Designing a minibinder against tropinone reductase

The target is tropinone reductase from Mesangiospermae, with this sequence: MLSTGAINQLTKNLACEWAKDNIRSNAVAPWYIKTSMVEQVLSNKDYLQEVYDRTPLGRLGEPSEVSSLVGFLCLPASSYITGQIICVDGGMSVNGFYPHHD

The starting binder is: HSPEIVIIIFIPFKPELSEEEQEEIIEDILEELEKLGFTVEVFVKTIGGIRMYILKARRKKNN

Here is the predicted structure of the unmutated complex.
Amino acid sequence: MLSTGAINQLTKNLACEWAKDNIRSNAVAPWYIKTSMVEQVLSNKDYLQEVYDRTPLGRLGEPSEVSSLVGFLCLPASSYITGQIICVDGGMSVNGFYPHHD
Amino acid sequence: HSPEIVIIIFIPFKPELSEEEQEEIIEDILEELEKLGFTVEVFVKTIGGIRMYILKARRKKNN
Repeated sequence: MLSTGAINQLTKNLACEWAKDNIRSNAVAPWYIKTSMVEQVLSNKDYLQEVYDRTPLGRLGEPSEVSSLVGFLCLPASSYITGQIICVDGGMSVNGFYPHHD
Repeated sequence: HSPEIVIIIFIPFKPELSEEEQEEIIEDILEELEKLGFTVEVFVKTIGGIRMYILKARRKKNN
């Protein structure tokens, strides 16, 4: 998942090293996204139930939920955001790390 | 000051996304960025067995 330190460190290193060159660097990490190929998987009820159980928001993400974040990260409104790794995962990556915060 | 360049590192969640699913999502991203007026260069890298996309976006001239 987001446990690959080399890719996370690359994102942070680029943000730090190239900020003076007017370069921002962020990473986006999606979880289960409802793609056109998901129809083959939708017939597997146990698979979908596992996704729903592991994901706090209880659903797949839509492609537009990923592309909209990427678009925002390129716009001036996000100009103070750099060096970040952002999961688009319905809360999956933090499920079980903060059991008292639900 | 110099034009801003925005780098987005897309980390597909392996092994849960096939390459075809990754490409579908990347195509949606490229459509969104083009609609927002950006020129995007795409690079694909594999680090530690993880395929990632590096998107280098800059605003188009006259936009």

All structures and binding effects described here come from modelling, and none is an experimental result.

What does F13Y+E24T+F38M+R59I do to the starting binder? The predicted effect is negative. In the binder's helix, Glu24 hydrogen-bonds to target Ser36, a link the shorter threonine loses. In its loops, Tyr13 gives up the contact with target Trp31, and Met38 keeps target Cys74 but not Leu75. These losses may add up, and the starting design remains the baseline.

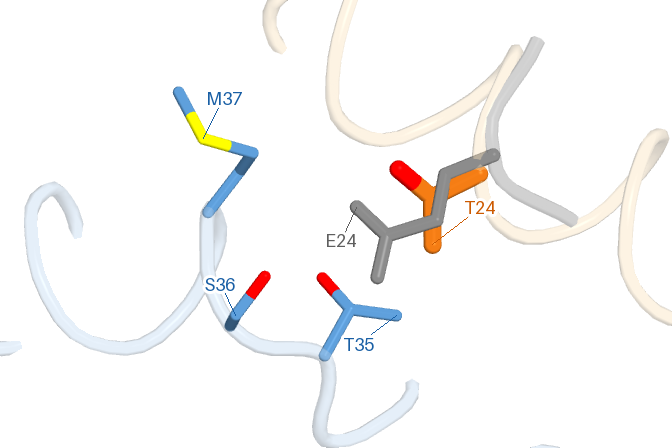
E24T beside target Thr35, Ser36 and Met37, with the old side chain gray, the new one orange and target residues blue. The close-ups each come from a single predicted structure, whose polar contacts are dashed; only those that persist from model to model count as bonds in the text.

How does P3A+I7Y+F13W+R59L fare? It comes out behind in the prediction. Ile7, in the binder's first strand, pairs backbone to backbone with target Arg24 and Asn26 and rests against Trp18. Tyr7 pairs with target Asn26 and Val28 instead, so the strand has slid, possibly to accommodate the larger ring. Binder Trp13 adds a contact with target Met92, apparently too little to compensate.

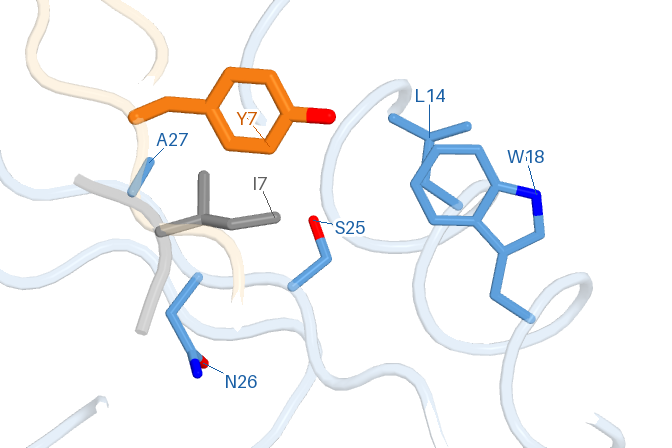
I7Y near target Leu14, Trp18 and Ala27, with the old binder overlaid on the new pose.

What happens with V6M+I8H+E16W+I25F? This candidate is predicted to be deleterious. The binder shifts, and Met6 and His8 take over the backbone pairing of positions 5 and 7. That puts a polar histidine against target Trp18 and Ile23, where isoleucine may suit better. The new binder rings reach farther, Trp16 to target Trp31 and Phe25 to Pro30 and Pro63, without an overall gain.

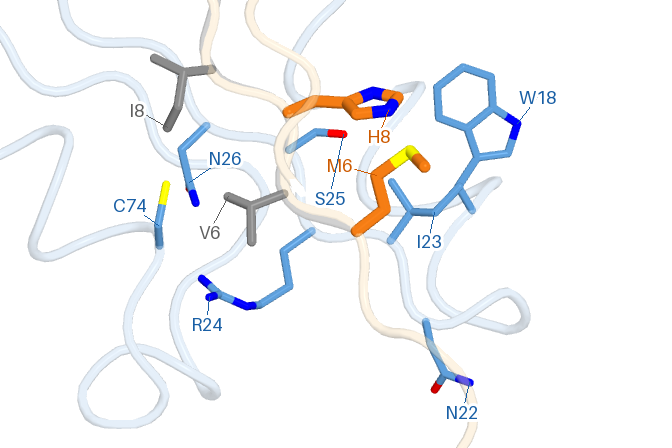
I8H and V6M along target Asn22 to Asn26, with Trp18 and Cys74.

Does E32L change anything? It is predicted to be neutral. Glutamate and leucine at this helix position both lie against target Ser67, suggesting that the contact needs no charge. Binder Leu33 loses touch with target Val70, and the baseline is unchanged.

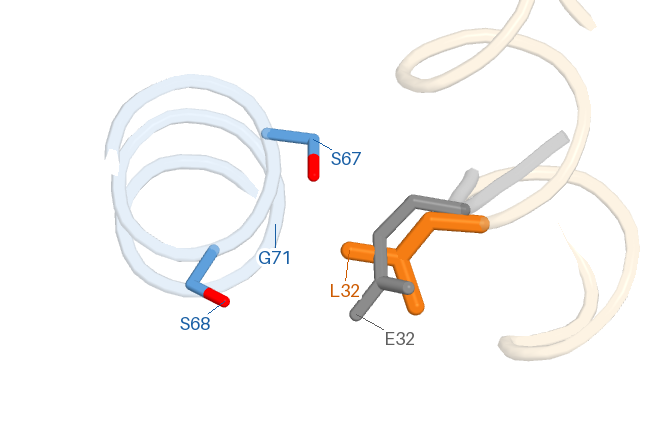
E32L near target Ser67, Ser68 and Gly71.

What about P12Q+K14Q+I29V+I47V? The predicted effect is positive, and this becomes the baseline. Binder Pro12 and Lys14 had no lasting target contacts. Now Gln12 pairs with the backbone of target Val28, hydrogen-bonds to Asn8 and touches Ile7 and Ala29, while Gln14 meets Trp31. Binder Val29 keeps target Ser67 and Val70, and Val47 reaches target Leu2.

The strand shifts by one residue, bringing binder Ile8 against target Trp18 and giving up the salt bridge from binder Glu4 to target Arg24. Glutamine has the backbone NH that proline lacks, which plausibly allows the new pairing, but the four mutations cannot be credited separately.

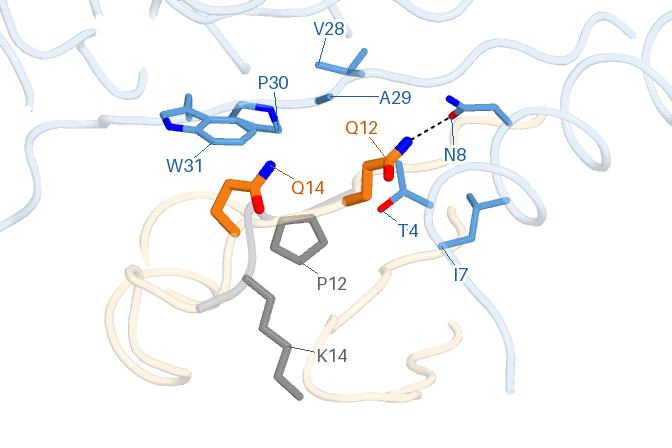
P12Q and K14Q near target Ile7, Asn8, Val28 and Trp31.

Does V6I make a difference? The prediction is essentially unchanged, so binder Val6 stays. Both branched, nonpolar side chains sit against target Ile23, and the extra carbon finds no new partner.

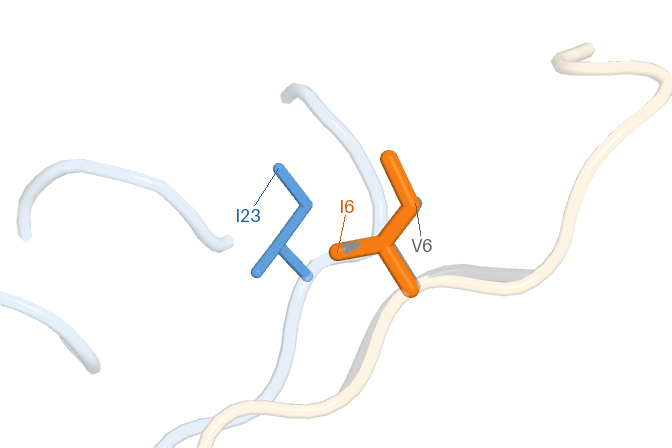
V6I next to target Ile23.

How does the helix take E21N+I25R+D28T+E32K? These mutations are predicted to be severely damaging, and no reliable bound arrangement emerges. In the baseline, binder Ile25 nestles against target Ile33, Thr35 and Val66, Glu21 hydrogen-bonds to target Thr35, and Asp28 to target Ser67. Forcing charged arginine into a largely nonpolar patch is a plausible cause, though changing the polar contacts could matter too.

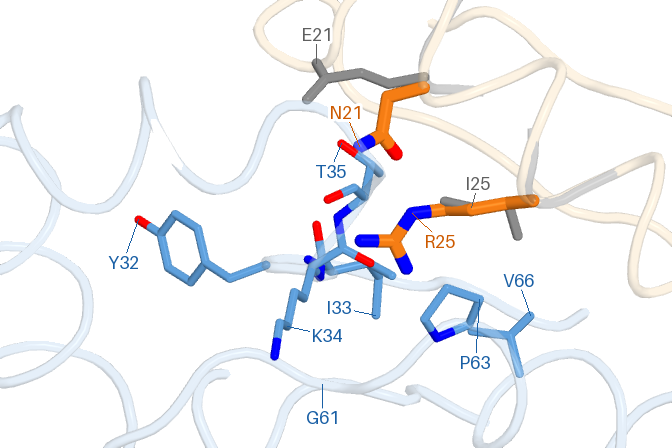
I25R and E21N laid onto the earlier design's pose, near target Ile33, Thr35 and Val66.

What comes of I5P? It is predicted to be tolerated, without displacing the baseline. Binder Ile5 has no lasting contact, whereas proline touches target Asn22, and binder Val6 gains backbone bonds to target Asn22 and Arg24. Position 5 now precedes the paired stretch, which may be why its NH is dispensable.

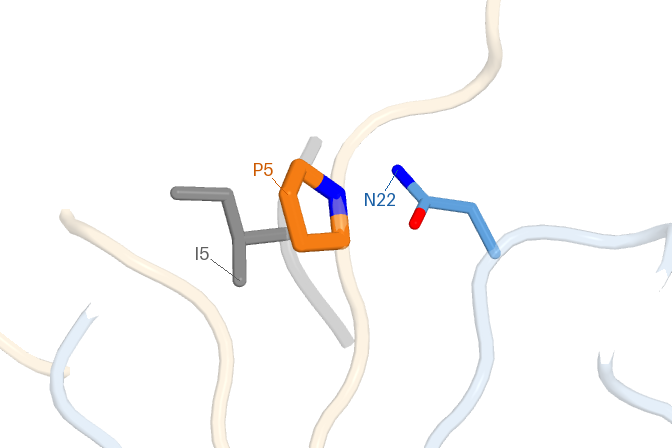
I5P next to target Asn22.

And V47K, in the binder's second strand? The predicted effect is negligible, and valine is retained. Lysine trades a contact with target Leu2 for one with Met1, suggesting that this end of the target chain is not selective.

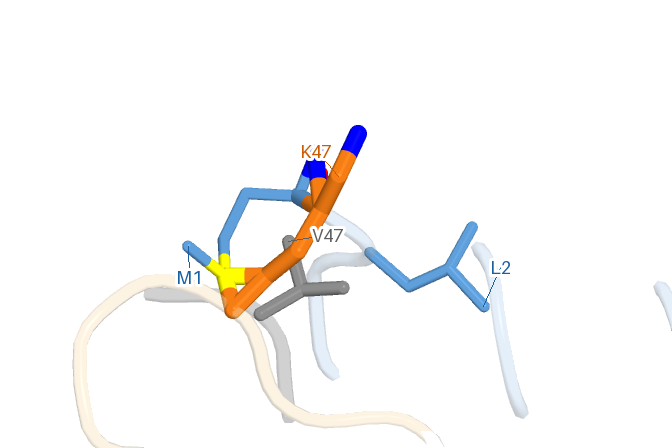
V47K near target Met1 and Leu2.

What does P15A do in the loop after the first strand? It comes out ahead in the prediction and joins the baseline. Binder Pro15 made no persistent contact, but alanine lies against target Trp31 and Tyr32. Neighbouring Gln14 gains a hydrogen bond to the backbone of target Ala29, although Gln12 loses its bond to target Asn8. Removing the rigid proline ring probably lets the loop settle closer to the target.

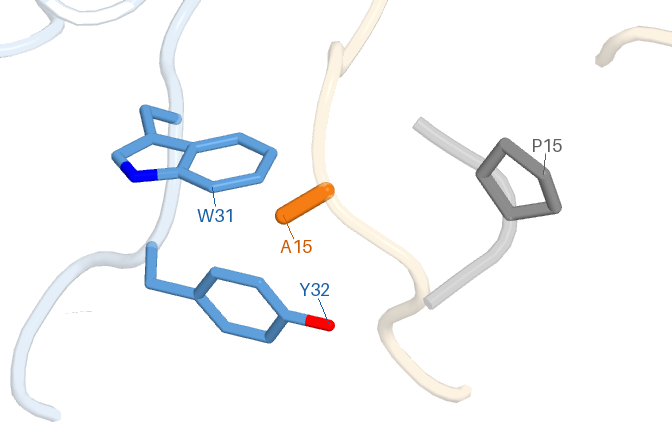
P15A near target Trp31 and Tyr32, with the old binder overlaid on the new pose.

Where does Q12L+Q14L+A15G+I25V land? It falls behind in the prediction. Both binder leucines keep their backbone pairing, but Leu14 cannot reproduce glutamine's side-chain hydrogen bonds to target Asp89 and the Ala29 backbone. Gly15, lacking a methyl group, only grazes target Trp31 and Tyr32, and the smaller Val25 loses target Thr35. Any of these could contribute.

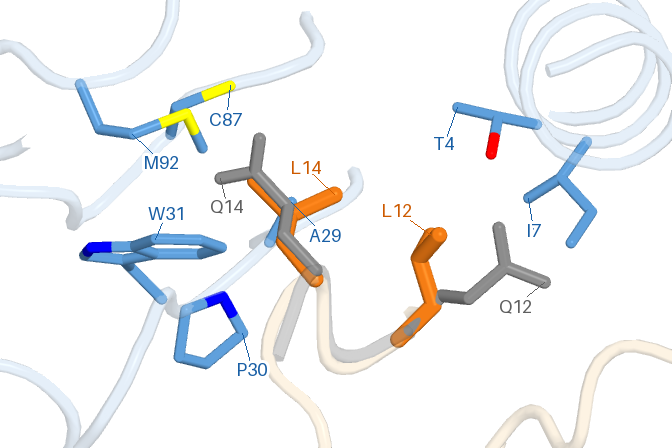
Q14L and Q12L near target Ile7, Ala29, Pro30, Trp31 and Met92.

How does E32L behave on this baseline? Again the prediction is neutral, and the mutation is not kept. Leucine simply takes over glutamate's contact with target Ser67.

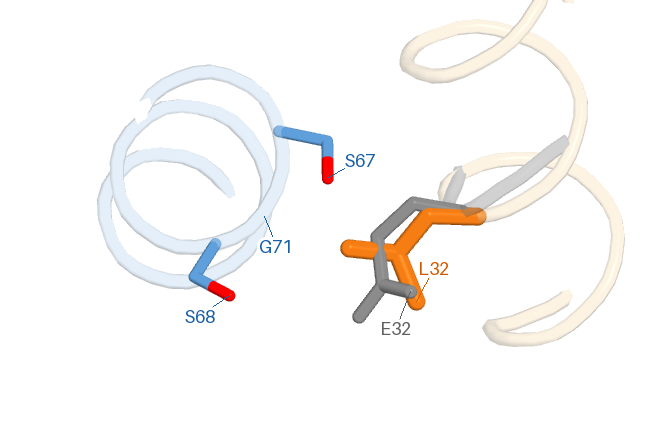
E32L beside target Ser67, Ser68 and Gly71.

What follows from I7V+I11Y+E16M+R59K? The predicted effect is negative. Binder Ile11 rests on target Pro30, but Tyr11 moves over to target Thr4, Ile7 and Ala29 and takes the pairing with Val28. The strand returns to its starting alignment, restoring binder Glu4's salt bridge while pulling Ile8 off target Trp18. Binder Met16 keeps its backbone bond to target Tyr32. The slippage is a plausible cost, though no single mutation can be blamed.

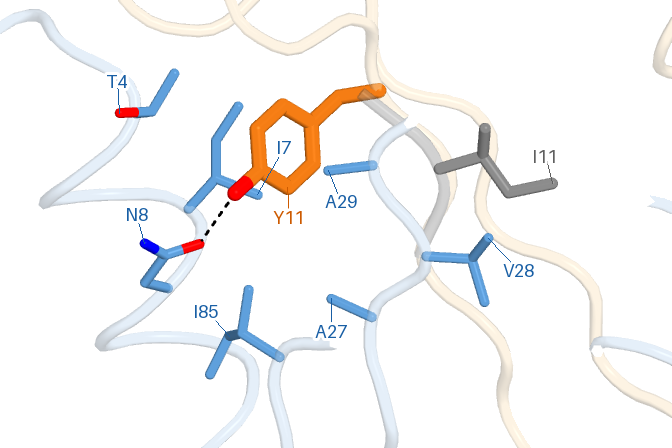
I11Y near target Thr4, Ile7, Asn8, Val28 and Ala29.

What does I5P do alongside Ala15? It is predicted to be tolerated, and is again left out. Proline only brushes target Asn22. Binder Val6 gains backbone bonds as before, perhaps offset by Ile7 losing target Arg24 and Ile9 losing target Cys74.

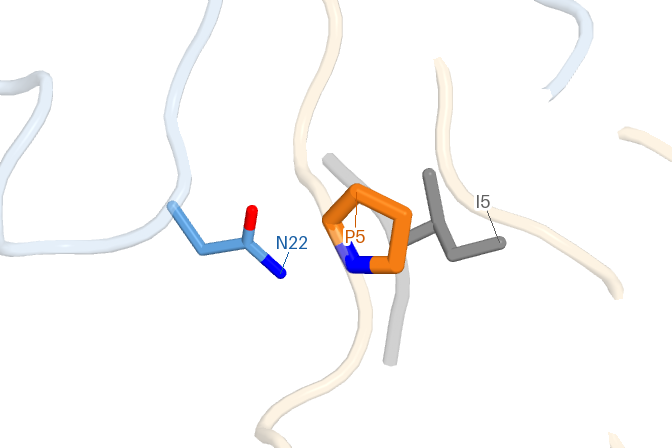
I5P beside target Asn22.

And V6I in this setting? The candidate comes out level with the baseline in the prediction. Target Ile23 remains the partner, and valine seems large enough for it.

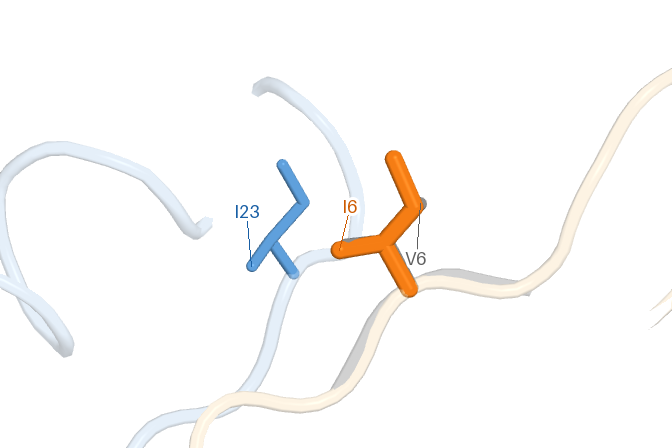
V6I beside target Ile23.

Does E16D matter? It is predicted to be neutral and is not adopted. This binder loop residue hydrogen-bonds to target Tyr32 through its backbone, so a shorter side chain can keep the link.

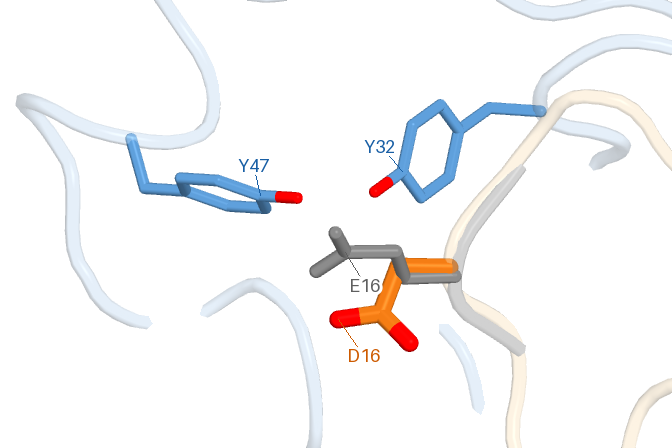
E16D near target Tyr32 and Tyr47.

What is the effect of F10R+E16R+E32R+F38L? The set is predicted to be tolerated, and the baseline stands. Binder Phe10 covers target Ile7, Leu10, Thr11, Leu14 and Ala27. Arginine keeps the backbone pairing and gives up the leucines, but hydrogen-bonds to target Asn8 and Thr11. Binder Arg32 bonds to target Ser67 and Ser68, while Arg16 and Leu38 preserve the old contacts. New polar links may balance the lost nonpolar cover.

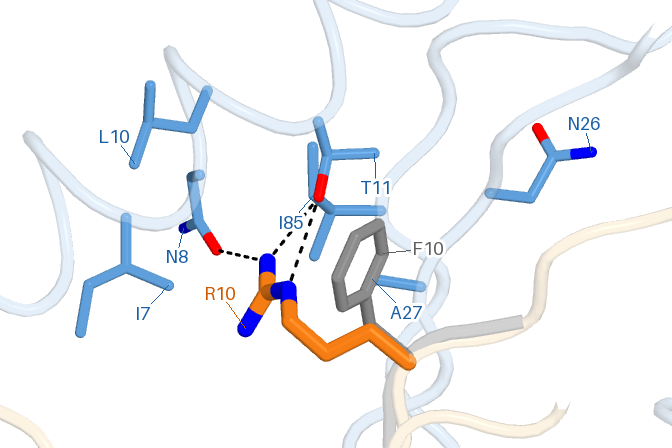
F10R near target Ile7, Asn8, Leu10, Thr11 and Ala27.

How about M52L, in the binder's third strand? The prediction hardly moves, so methionine stays. Either nonpolar side chain reaches target Ile7, although with leucine binder Phe10 loses its own contact there.

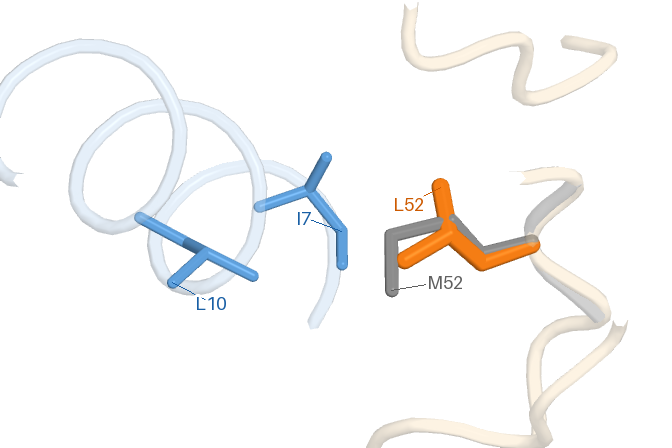
M52L near target Ile7 and Leu10.

Does E27N have an effect? It is predicted to be neutral and is not carried forward. Neither side chain at this binder helix position stays in contact with the target, so removing the charge probably matters little.

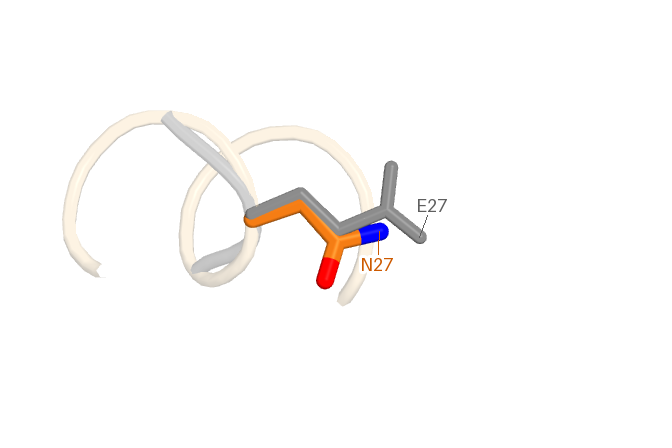
E27N, with no target residue close enough to be drawn.

The best design overall carries P12Q+K14Q+P15A+I29V+I47V. It comes out far ahead of the start in the prediction, with a confidently modelled interface.

Its sequence is: HSPEIVIIIFIQFQAELSEEEQEEIIEDVLEELEKLGFTVEVFVKTVGGIRMYILKARRKKNN

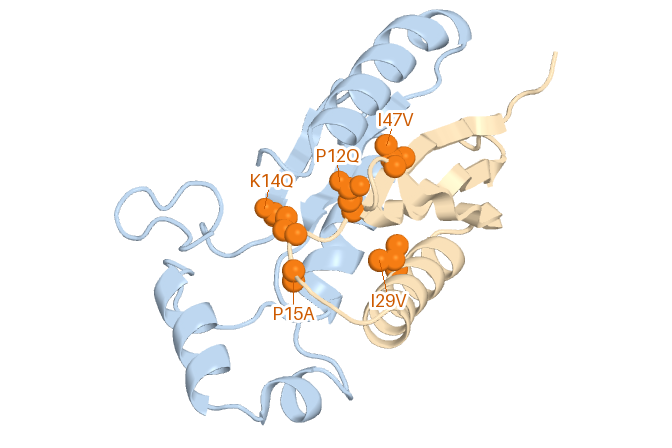
The whole final complex, with the target pale blue, the binder pale orange and side chains that differ from the start as orange spheres.

What does this target want from a binder? The predictions favor a strand whose positions 8, 10 and 12 pair with the backbone of target Arg24, Asn26 and Val28. Nonpolar side chains line it, with binder Ile8 against target Trp18, Ile9 against Val70 and Leu73, and Ile11 against Pro30. Binder position 10 holds phenylalanine, though arginine is tolerated in one combination. In the following loop, the predictions favor glutamine at 14, bonding to target Ala29 and Asp89, and alanine at 15, against target Trp31 and Tyr32.

On the binder's helix, the favored pattern is nonpolar residues at 25, 29, 33 and 36, facing target Ile33, Val66, Val70, Cys74 and Leu75, with Glu21 and Glu24 hydrogen-bonding around target Ser36 to Val38. Binder positions 5, 6, 16, 27, 32, 47 and 52 accept the substitutions tested singly there.

The predictions argue against proline at binder position 15 and, less directly, at 12. They also caution against tyrosine at 7 or 11, removing the hydrogen-bonding side chains at 14 or 24, and especially a charge at 25, although those mutations are seen only in combination with others.